# Nanobody substitutions at the interface with an Actinomycetes response regulator

Target, a response regulator transcription factor from Actinomycetes (possibly a single domain): MIFGPSIARRVDALLSGGPEDLPNLPFPQLTDREREVLDLIAAGLANPQICDKLGLAVKTVGNHISSIFAKLQVADRAQAIVRARDAGLGR

Starting nanobody, 117 residues: QVQLQESGGGLVQPGGSLRLSCAASGSSVKLNINGWYRQAPGKQRELVAAILSSGGTGYADSVKGRFTISRDNAKNTVYLQMNSLKPEDTAVYYCTAYTFLLRRAYWGQGTQVTVSS

Structure prediction before any mutation:
């Protein structure tokens, strides 16, 4: 499948850092690392899998998850998953 | 932090072929778009080929039918197969990638391709 000129221009802008036409970053209150952790949670990974995938200690992943829950104002993992998937994470 | 490393550049005769490789390391974030740019001396950098994670591809008119971009997800590596090379293809080739998760682009250091008799 070959994309056309309109998509090619947008791809060029994203890769080269051209004119601002970028979608808003979901959950801007999260750090890069928290966002990566939330993405893996939304993809259905358990904490040990997240530790392995990101090269992080168990305690560090736990701290990130606690911070994510506080920042998203969610009570549990299921609520975090719903919020994250609605925003397009975990895909 | 994602790091991109190009390989496969070199000197080749007109009509020859080269395959460039771009290995990604340093992070597990999904790279939604991968691309190759080139820059010849005194010219502006131009997008040569791009591949989306969905499998869609795009090419500059000057390389259509001669170059093919592909991705091996298991190896986290992108390739540019360059056939029927011309002296006009002489340039430094840069591997690039973009991730929607972080809204961030990454660039390699470049690999020289020289097409000359």
């Amino acid at each position: 499948m070959i994309f056309g000129p309109s998509i090619a221009r947008r791809v060029d802008a994203l890769l080269s850092g051209g004119p601002e036409d970028l979608p808003n970053l979901p959950f801007p209150q999260l750090t890069d690392r928290e966002r990566e952790v939330l993405d893996l949670i939304a993809a259905g990974l358990a904490n040990p899998q997240i530790c392995d995938k990101l090269g992080l200690a168990v305690k560090t992943v736990g701290n990130h998850i606690s911070s994510i829950f506080a920042k998203l104002q969610v009570a549990d993992r299921a609520q975090a998953i719903v919020r994250a998937r609605d925003a397009g994470l975990g895909r | 932090q994602v790091q991109l490393q190009e390989s496969g550049g070199g000197l080749v005769q007109p009509g020859g072929s080269l395959r460039l490789s771009c290995a990604a390391s340093g992070s597990s974030v999904k790279l939604n778009i991968n691309g190759w740019y080139r820059q010849a001396p005194g010219k502006q950098r131009e997008l040569v080929a791009a591949i989306l994670s969905s499998g869609g591809t795009g090419y500059a008119d000057s390389v259509k039918g001669r170059f093919t971009i592909s991705r091996d997800n298991a190896k986290n590596t992108v390739y540019l197969q360059m056939n029927s090379l011309k002296p006009e293809d002489t340039a430094v080739y840069y591997c690039t990638a973009y991730t929607f998760l972080l809204r961030r682009a990454y660039w390699g250091q470049g690999t020289q391709v020289t097409v000359s008799s």

The modelled site combined the target's N-terminal residues, a helix bearing V11, D12, L14 and L15, the following loop, and a helix bearing D32, R35, E36 and D39. Binder CDR2 lay along the N-terminus, framework residues Y37 and L47 met target D12, and CDR3 spanned the loop and both helices.

All structures were predicted, and every effect described here rests on a computed assessment of the interface rather than a measurement. Numbering is sequential along each chain and follows no antibody scheme. Each candidate was built on the current lead, initially the starting nanobody, and its substitutions were kept only if predicted binding improved.

## The N-terminal segment and the CDR3 loop

Against the current lead, T57L likely tied on predicted binding. In CDR2, T57 formed backbone-to-backbone hydrogen bonds with target M1 and F3, and leucine preserved them. A further hydrogen bond to M1 disappeared, while binder L57 and Y59 both gained contact with target I2. The pairing appeared to depend mainly on the main chain, and threonine was retained.

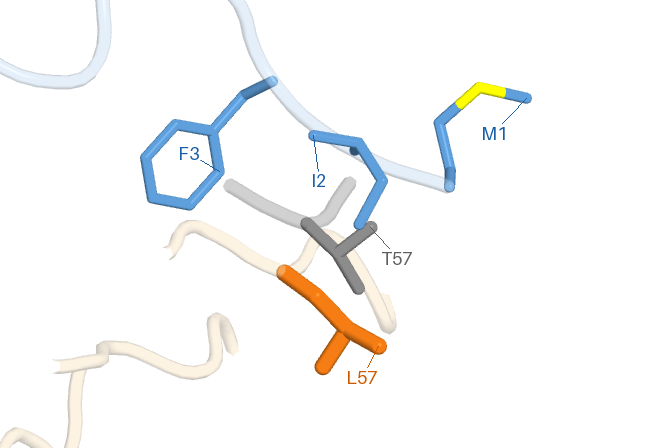
T57L beside target M1, I2 and F3, with the old side chain in gray, the new one in orange and target residues in blue. These views use one predicted model apiece and draw its polar contacts as dashes; the discussion ignores those that don't recur across predictions.

For the candidate carrying F100W and L102V, predicted binding was far weaker than that of the current lead. In CDR3, F100 had only grazed target L14, whereas L102 had rested against target D32 and R35. Neither replacement could be placed reliably, so the effects of a larger ring and a shorter, β-branched side chain remained unresolved.

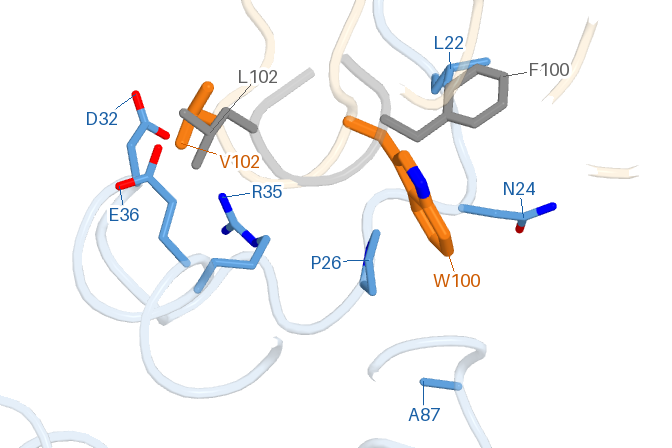
L102V and F100W with target L22, N24, P26, D32, R35, E36 and A87.

The binder with G58D and T96G was a much weaker predicted hit than the current lead. G58 in CDR2 had lightly touched target F3, and T96 in CDR3 had lightly touched target L15. No dependable binding mode emerged. A carboxylate beside a phenyl ring may have been costly to bury, or glycine may have loosened the base of CDR3.

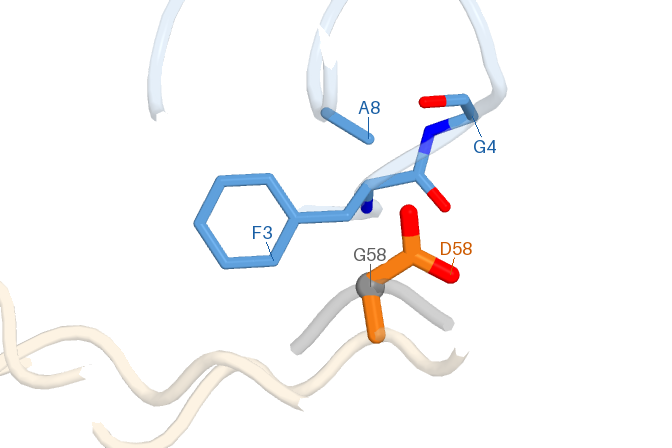
G58D with target F3, G4 and A8.

The G58Y, F100G and R104K variant was expected to bind about as well as the current lead. Y58 in CDR2 gained packing against target F3 and A8, G100 in CDR3 only brushed target L25, and K104 preserved the salt bridge that arginine had made with target D32. Either cation could evidently supply that bridge, although the tie may have concealed offsetting effects. None of the three was kept.

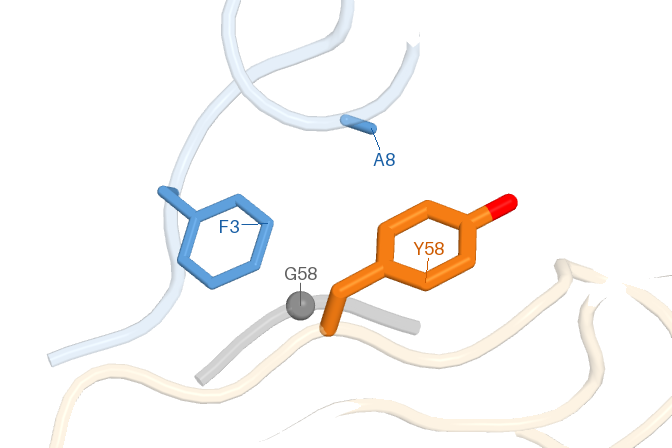
G58Y with target F3 and A8.

## The hydrophobic patch and its neighbouring surfaces

L52F with A97W lost to the current lead on predicted binding by a wide margin. L52 in CDR2 had contacted target F3, and A97 in CDR3 had lain just within reach of target L15. The new complex was too uncertain to interpret, although either ring could have crowded its surroundings.

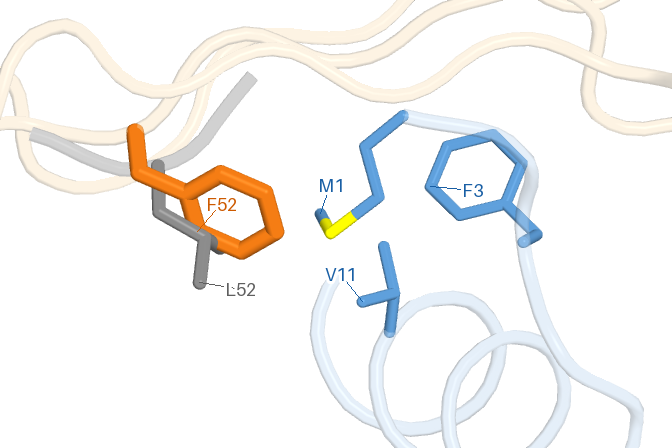
L52F with target M1, F3 and V11.

With A50F, T57S and L102W, computed binding was weaker than that of the current lead. In CDR2, A50 had skimmed target F3 and V11, and T57 had paired with the target's N-terminal backbone. In CDR3, L102 had met target D32 and R35. The candidate had no reliable pose, but because serine can make the same backbone bonds, the two bulky aromatics were the more plausible cause.

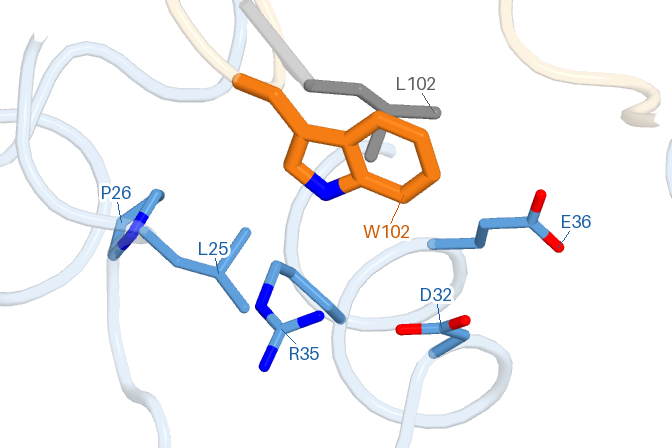
L102W with target L25, P26, D32, R35 and E36.

Combining L52T and Y98D gave a far weaker predicted binder than the current lead. L52 had lain against target F3, and Y98 in CDR3 against target L14. The new contacts could not be established, but both substitutions put smaller, more polar groups opposite nonpolar partners, which probably reduced hydrophobic burial.

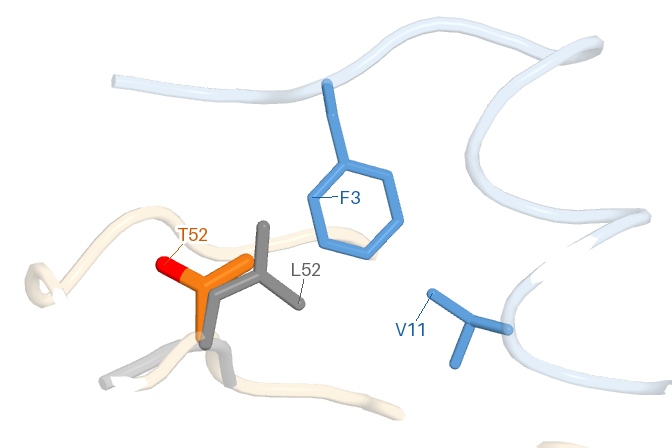
L52T superimposed on the earlier design's pose, with target F3 and V11.

The G35R, L101D and R103E variant was expected to bind much less tightly than the current lead. G35 in CDR1 had grazed target L15. In CDR3, L101 had nestled among target R35, E36, D39 and L89, while R103 had hydrogen-bonded to the backbone of target P23 and N24. No trustworthy complex was obtained. Possible causes included a bulky cation beside L15, an aspartate facing acidic residues, and the loss of hydrogen-bond donors at binder position 103.

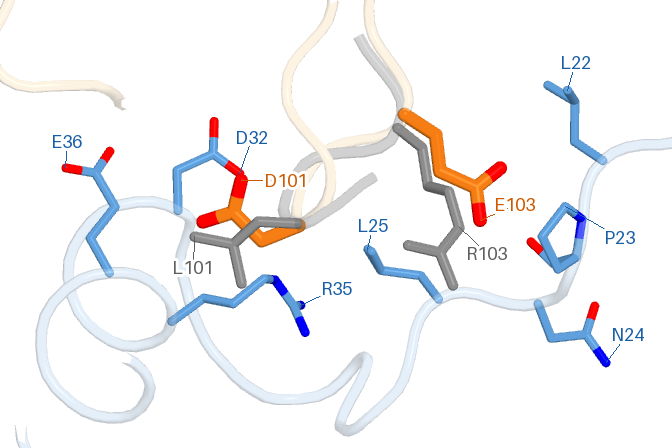
R103E and L101D superimposed on the earlier design's pose, with target L22, P23, N24, L25, D32, R35 and E36.

T57V with L102F likely matched the current lead on modelled binding. V57 kept the backbone pairing with target M1 and F3 and added contact with I2, as leucine had. F102 still met target D32 but no longer R35, and binder V29 lost its contact with target E36. The pair was tolerated but not carried forward.

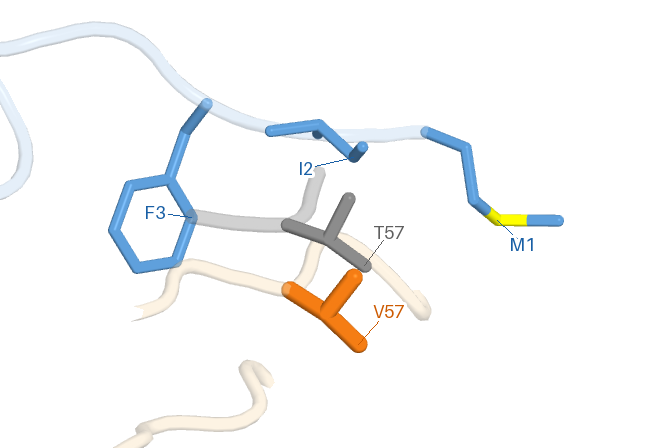
T57V with target M1, I2 and F3.

For G35F alone, predicted binding was weaker than that of the current lead. The glycine had made only marginal contact with target L15, and the phenylalanine could not be positioned with confidence. Together with the candidate containing G35R, this suggested that binder position 35 had little room for a large side chain, even a hydrophobic one.

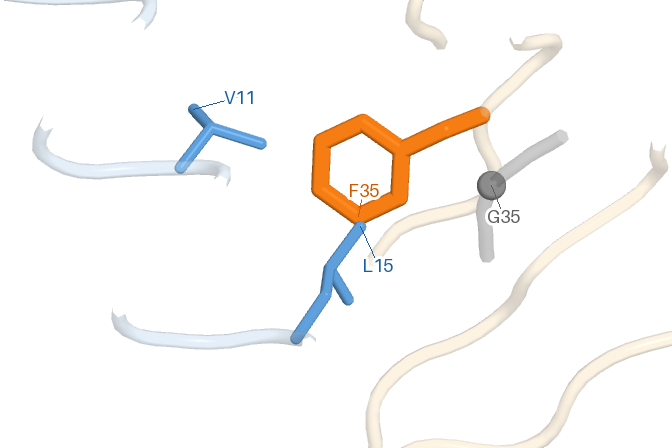
G35F with target V11 and L15.

The binder with S28T, A50L and Y98N was a far weaker predicted hit than the current lead. S28 in CDR1 had contacted target K53, A50 had bordered target F3 and V11, and Y98 had covered target L14. The resulting arrangement was uncertain. Loss of the tyrosine ring and added bulk at position 50 each echoed an earlier unfavorable candidate, but neither was isolated.

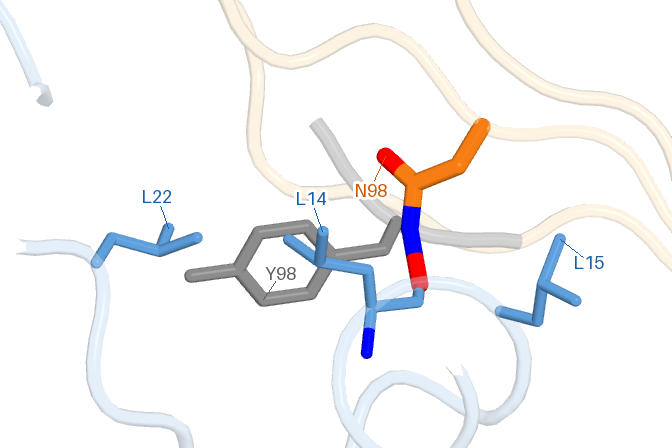
Y98N with target L14, L15 and L22.

## The L22–L25 loop and the chain termini

The T57N, Y98M and R103I variant was expected to bind much less strongly than the current lead. T57 had paired with the target's N-terminus, Y98 had met target L14, and R103 had lain along target P23 and L25 while bonding to that loop's backbone. No reliable pose showed what replaced these contacts. An isoleucine side chain cannot donate hydrogen bonds, but the missing ring at position 98 was also a plausible cause.

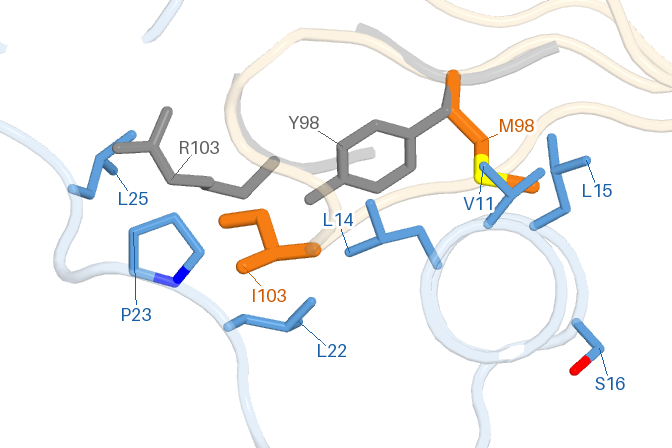
R103I and Y98M superimposed on the earlier design's pose, with target V11, L14, L15, S16, L22, P23 and L25.

Against the current lead, the combination of K30R, R103G and A105K won on predicted binding. In CDR1, K30 had scarcely reached target R91, whereas R30 lay against it and hydrogen-bonded to its backbone. In CDR3, G103 gave up the arginine's bonds and only brushed target L22 and L25. K105 retained alanine's contact with target L15, added L22, and bonded to the backbone of L14 and G17.

Elsewhere, binder Y98 gained contact with target P23, L101 gained a backbone hydrogen bond to target R35, and W107 lost its bond to target L15. Lysine plausibly suited the end of the helix, where its methylene groups could cover leucines and its amine could reach exposed carbonyls. The individual contributions were not separated, and all three substitutions entered the current lead.

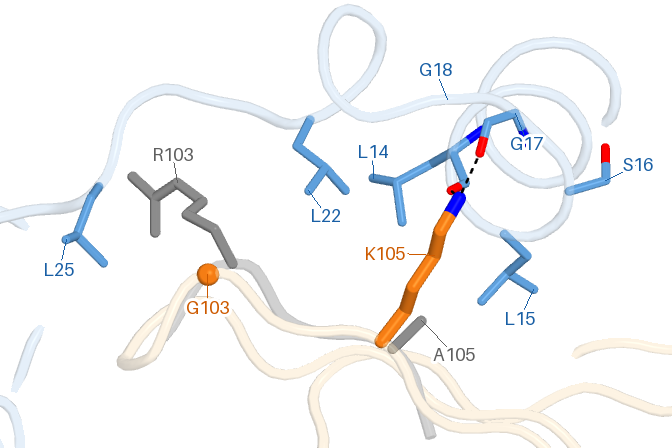
A105K and R103G with target L14, L15, S16, G17, G18, L22 and L25.

With R30Q, A97H and L102M, modelled binding was far weaker than that of the current lead. R30 had engaged target R91, A97 had grazed target L15, and L102 had contacted target D32. The new side chains had no dependable placement. Losing the arginine may have mattered, as may enlarging position 97, a feature shared with the A97W candidate.

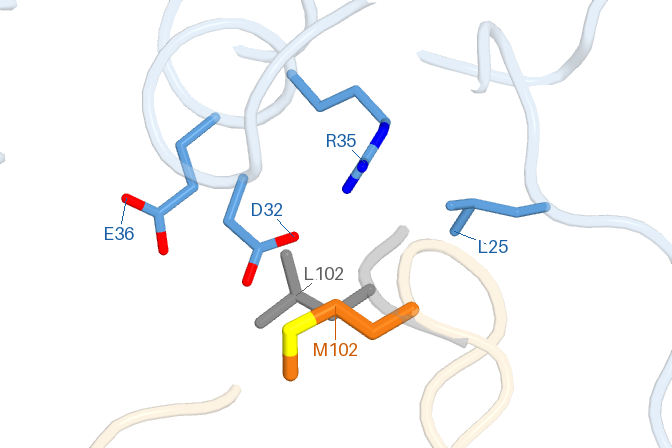
L102M superimposed on the earlier design's pose, with target L25, D32, R35 and E36.

S54N and G58V, both in CDR2, gave a stronger predicted binder than the current lead. S54 had made no consistent contact, and N54 only skimmed target F3. V58 replaced glycine's marginal contact with packing against target F3, I7 and A8. Binder Y59 also gained contact with target I2, and T96 with target L15. Valine appeared to suit this nonpolar surface, although a contribution from N54 could not be excluded. Both substitutions were carried forward.

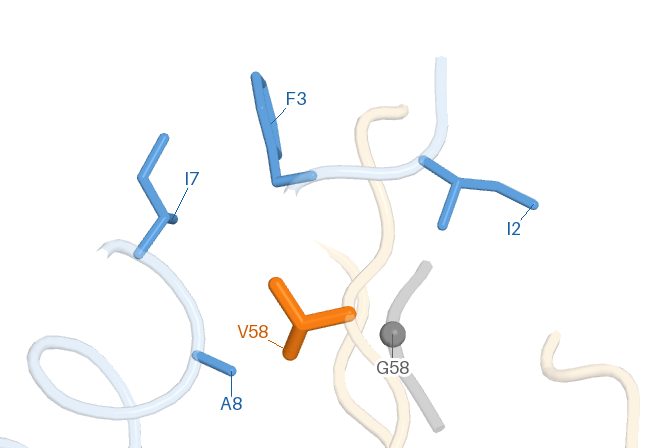
G58V with target I2, F3, I7 and A8.

## The P26–A87 surface and the N-terminal backbone

The F100R variant was predicted to bind more tightly than the current lead. In that lead, F100 of CDR3 rested on target P26. Arginine preserved this contact and added a hydrogen bond to the backbone of target A87. Its long aliphatic stem probably stood in for the ring, while its guanidinium supplied a donor that phenylalanine lacked. R100 joined the current lead.

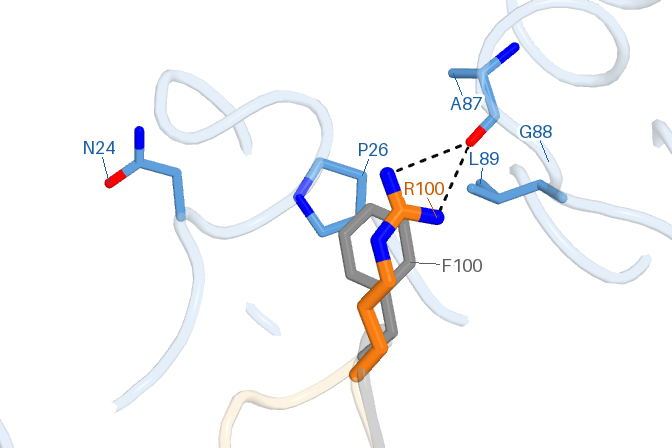
F100R with target N24, P26, A87, G88 and L89.

Against the current lead, R100V lost heavily on computed binding. Valine still touched target P26, but the hydrogen bond to A87 was gone. This supported a role for side-chain reach and a polar tip, although one missing bond did not fully explain so large a loss.

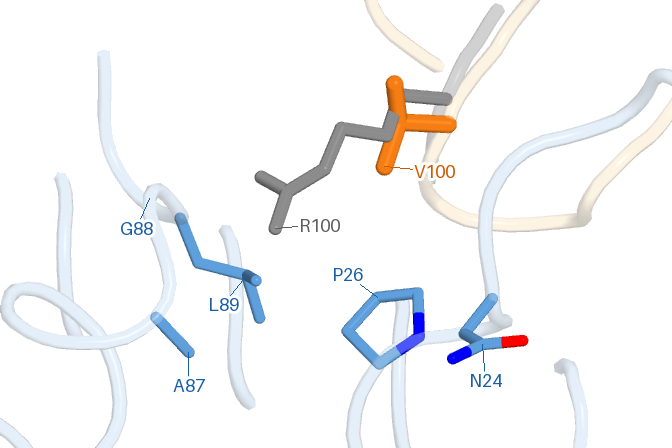
R100V with target N24, P26, A87, G88 and L89.

When T57L was assessed in this background, predicted binding was on par with that of the current lead. The backbone bonds to target M1 and F3 persisted and leucine again met I2, while binder V58 lost contact with target I7. The packing changes may have cancelled out, and T57 stayed.

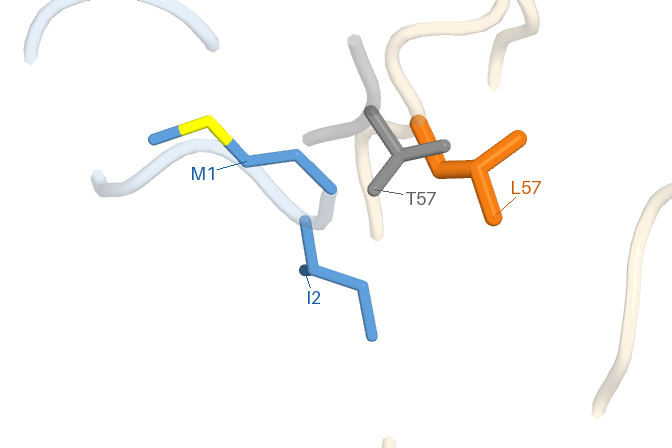
T57L with target M1 and I2.

The binder with R100Y and L101Q was a much weaker predicted hit than the current lead. R100 had bridged target P26 and A87, while L101 had bonded through its backbone to target R35 and sat among R35, E36, D39 and L89. The candidate could not be placed convincingly on the target. Tyrosine may have failed to reproduce the arginine's bond, or glutamine may have been too polar for the leucine's site.

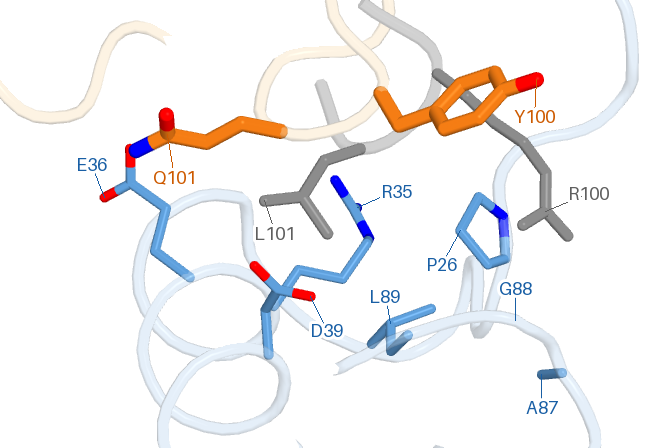
L101Q and R100Y superimposed on the earlier design's pose, with target P26, R35, E36, D39, A87, G88 and L89.

## The whole interface

The best design carried K30R, S54N, G58V, F100R, R103G and A105K. Its predicted binding was far better than that of the starting nanobody, and its interface was modelled with moderate confidence. In this model, binder R30 also formed a salt bridge with target D39.

Final sequence: QVQLQESGGGLVQPGGSLRLSCAASGSSVRLNINGWYRQAPGKQRELVAAILSNGGTVYADSVKGRFTISRDNAKNTVYLQMNSLKPEDTAVYYCTAYTRLLGRKYWGQGTQVTVSS

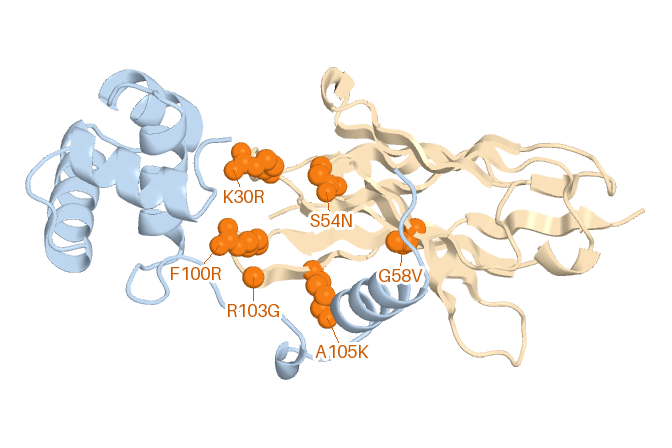
The final complex, with the target in pale blue, the binder in pale orange and side chains that differ from the start as orange spheres.

The predictions favored a binder that covered the target's nonpolar N-terminal region. Binder V58 met target F3, I7 and A8, while I33, Y37, T96 and Y98 surrounded target L14 and L15, with Y37 also bonding to D12. Position 57 contributed mainly backbone pairing and accepted threonine, leucine or valine. On the acidic helix, binder L101 and L102 supplied packing, and a cation at position 104 paired with target D32.

Around this core, the predictions favored long, basic side chains able to hydrogen-bond to the target backbone. The evidence was clearest for arginine at binder position 100, since R30 and K105 were introduced only together with G103. The predictions argued against bulk at position 35 and against shortening R100 to valine. Less certainly, because these substitutions occurred only in combinations, they disfavored enlarging A50 or A97, replacing L52, removing the Y98 ring, placing aspartate at position 58, or making position 101 polar.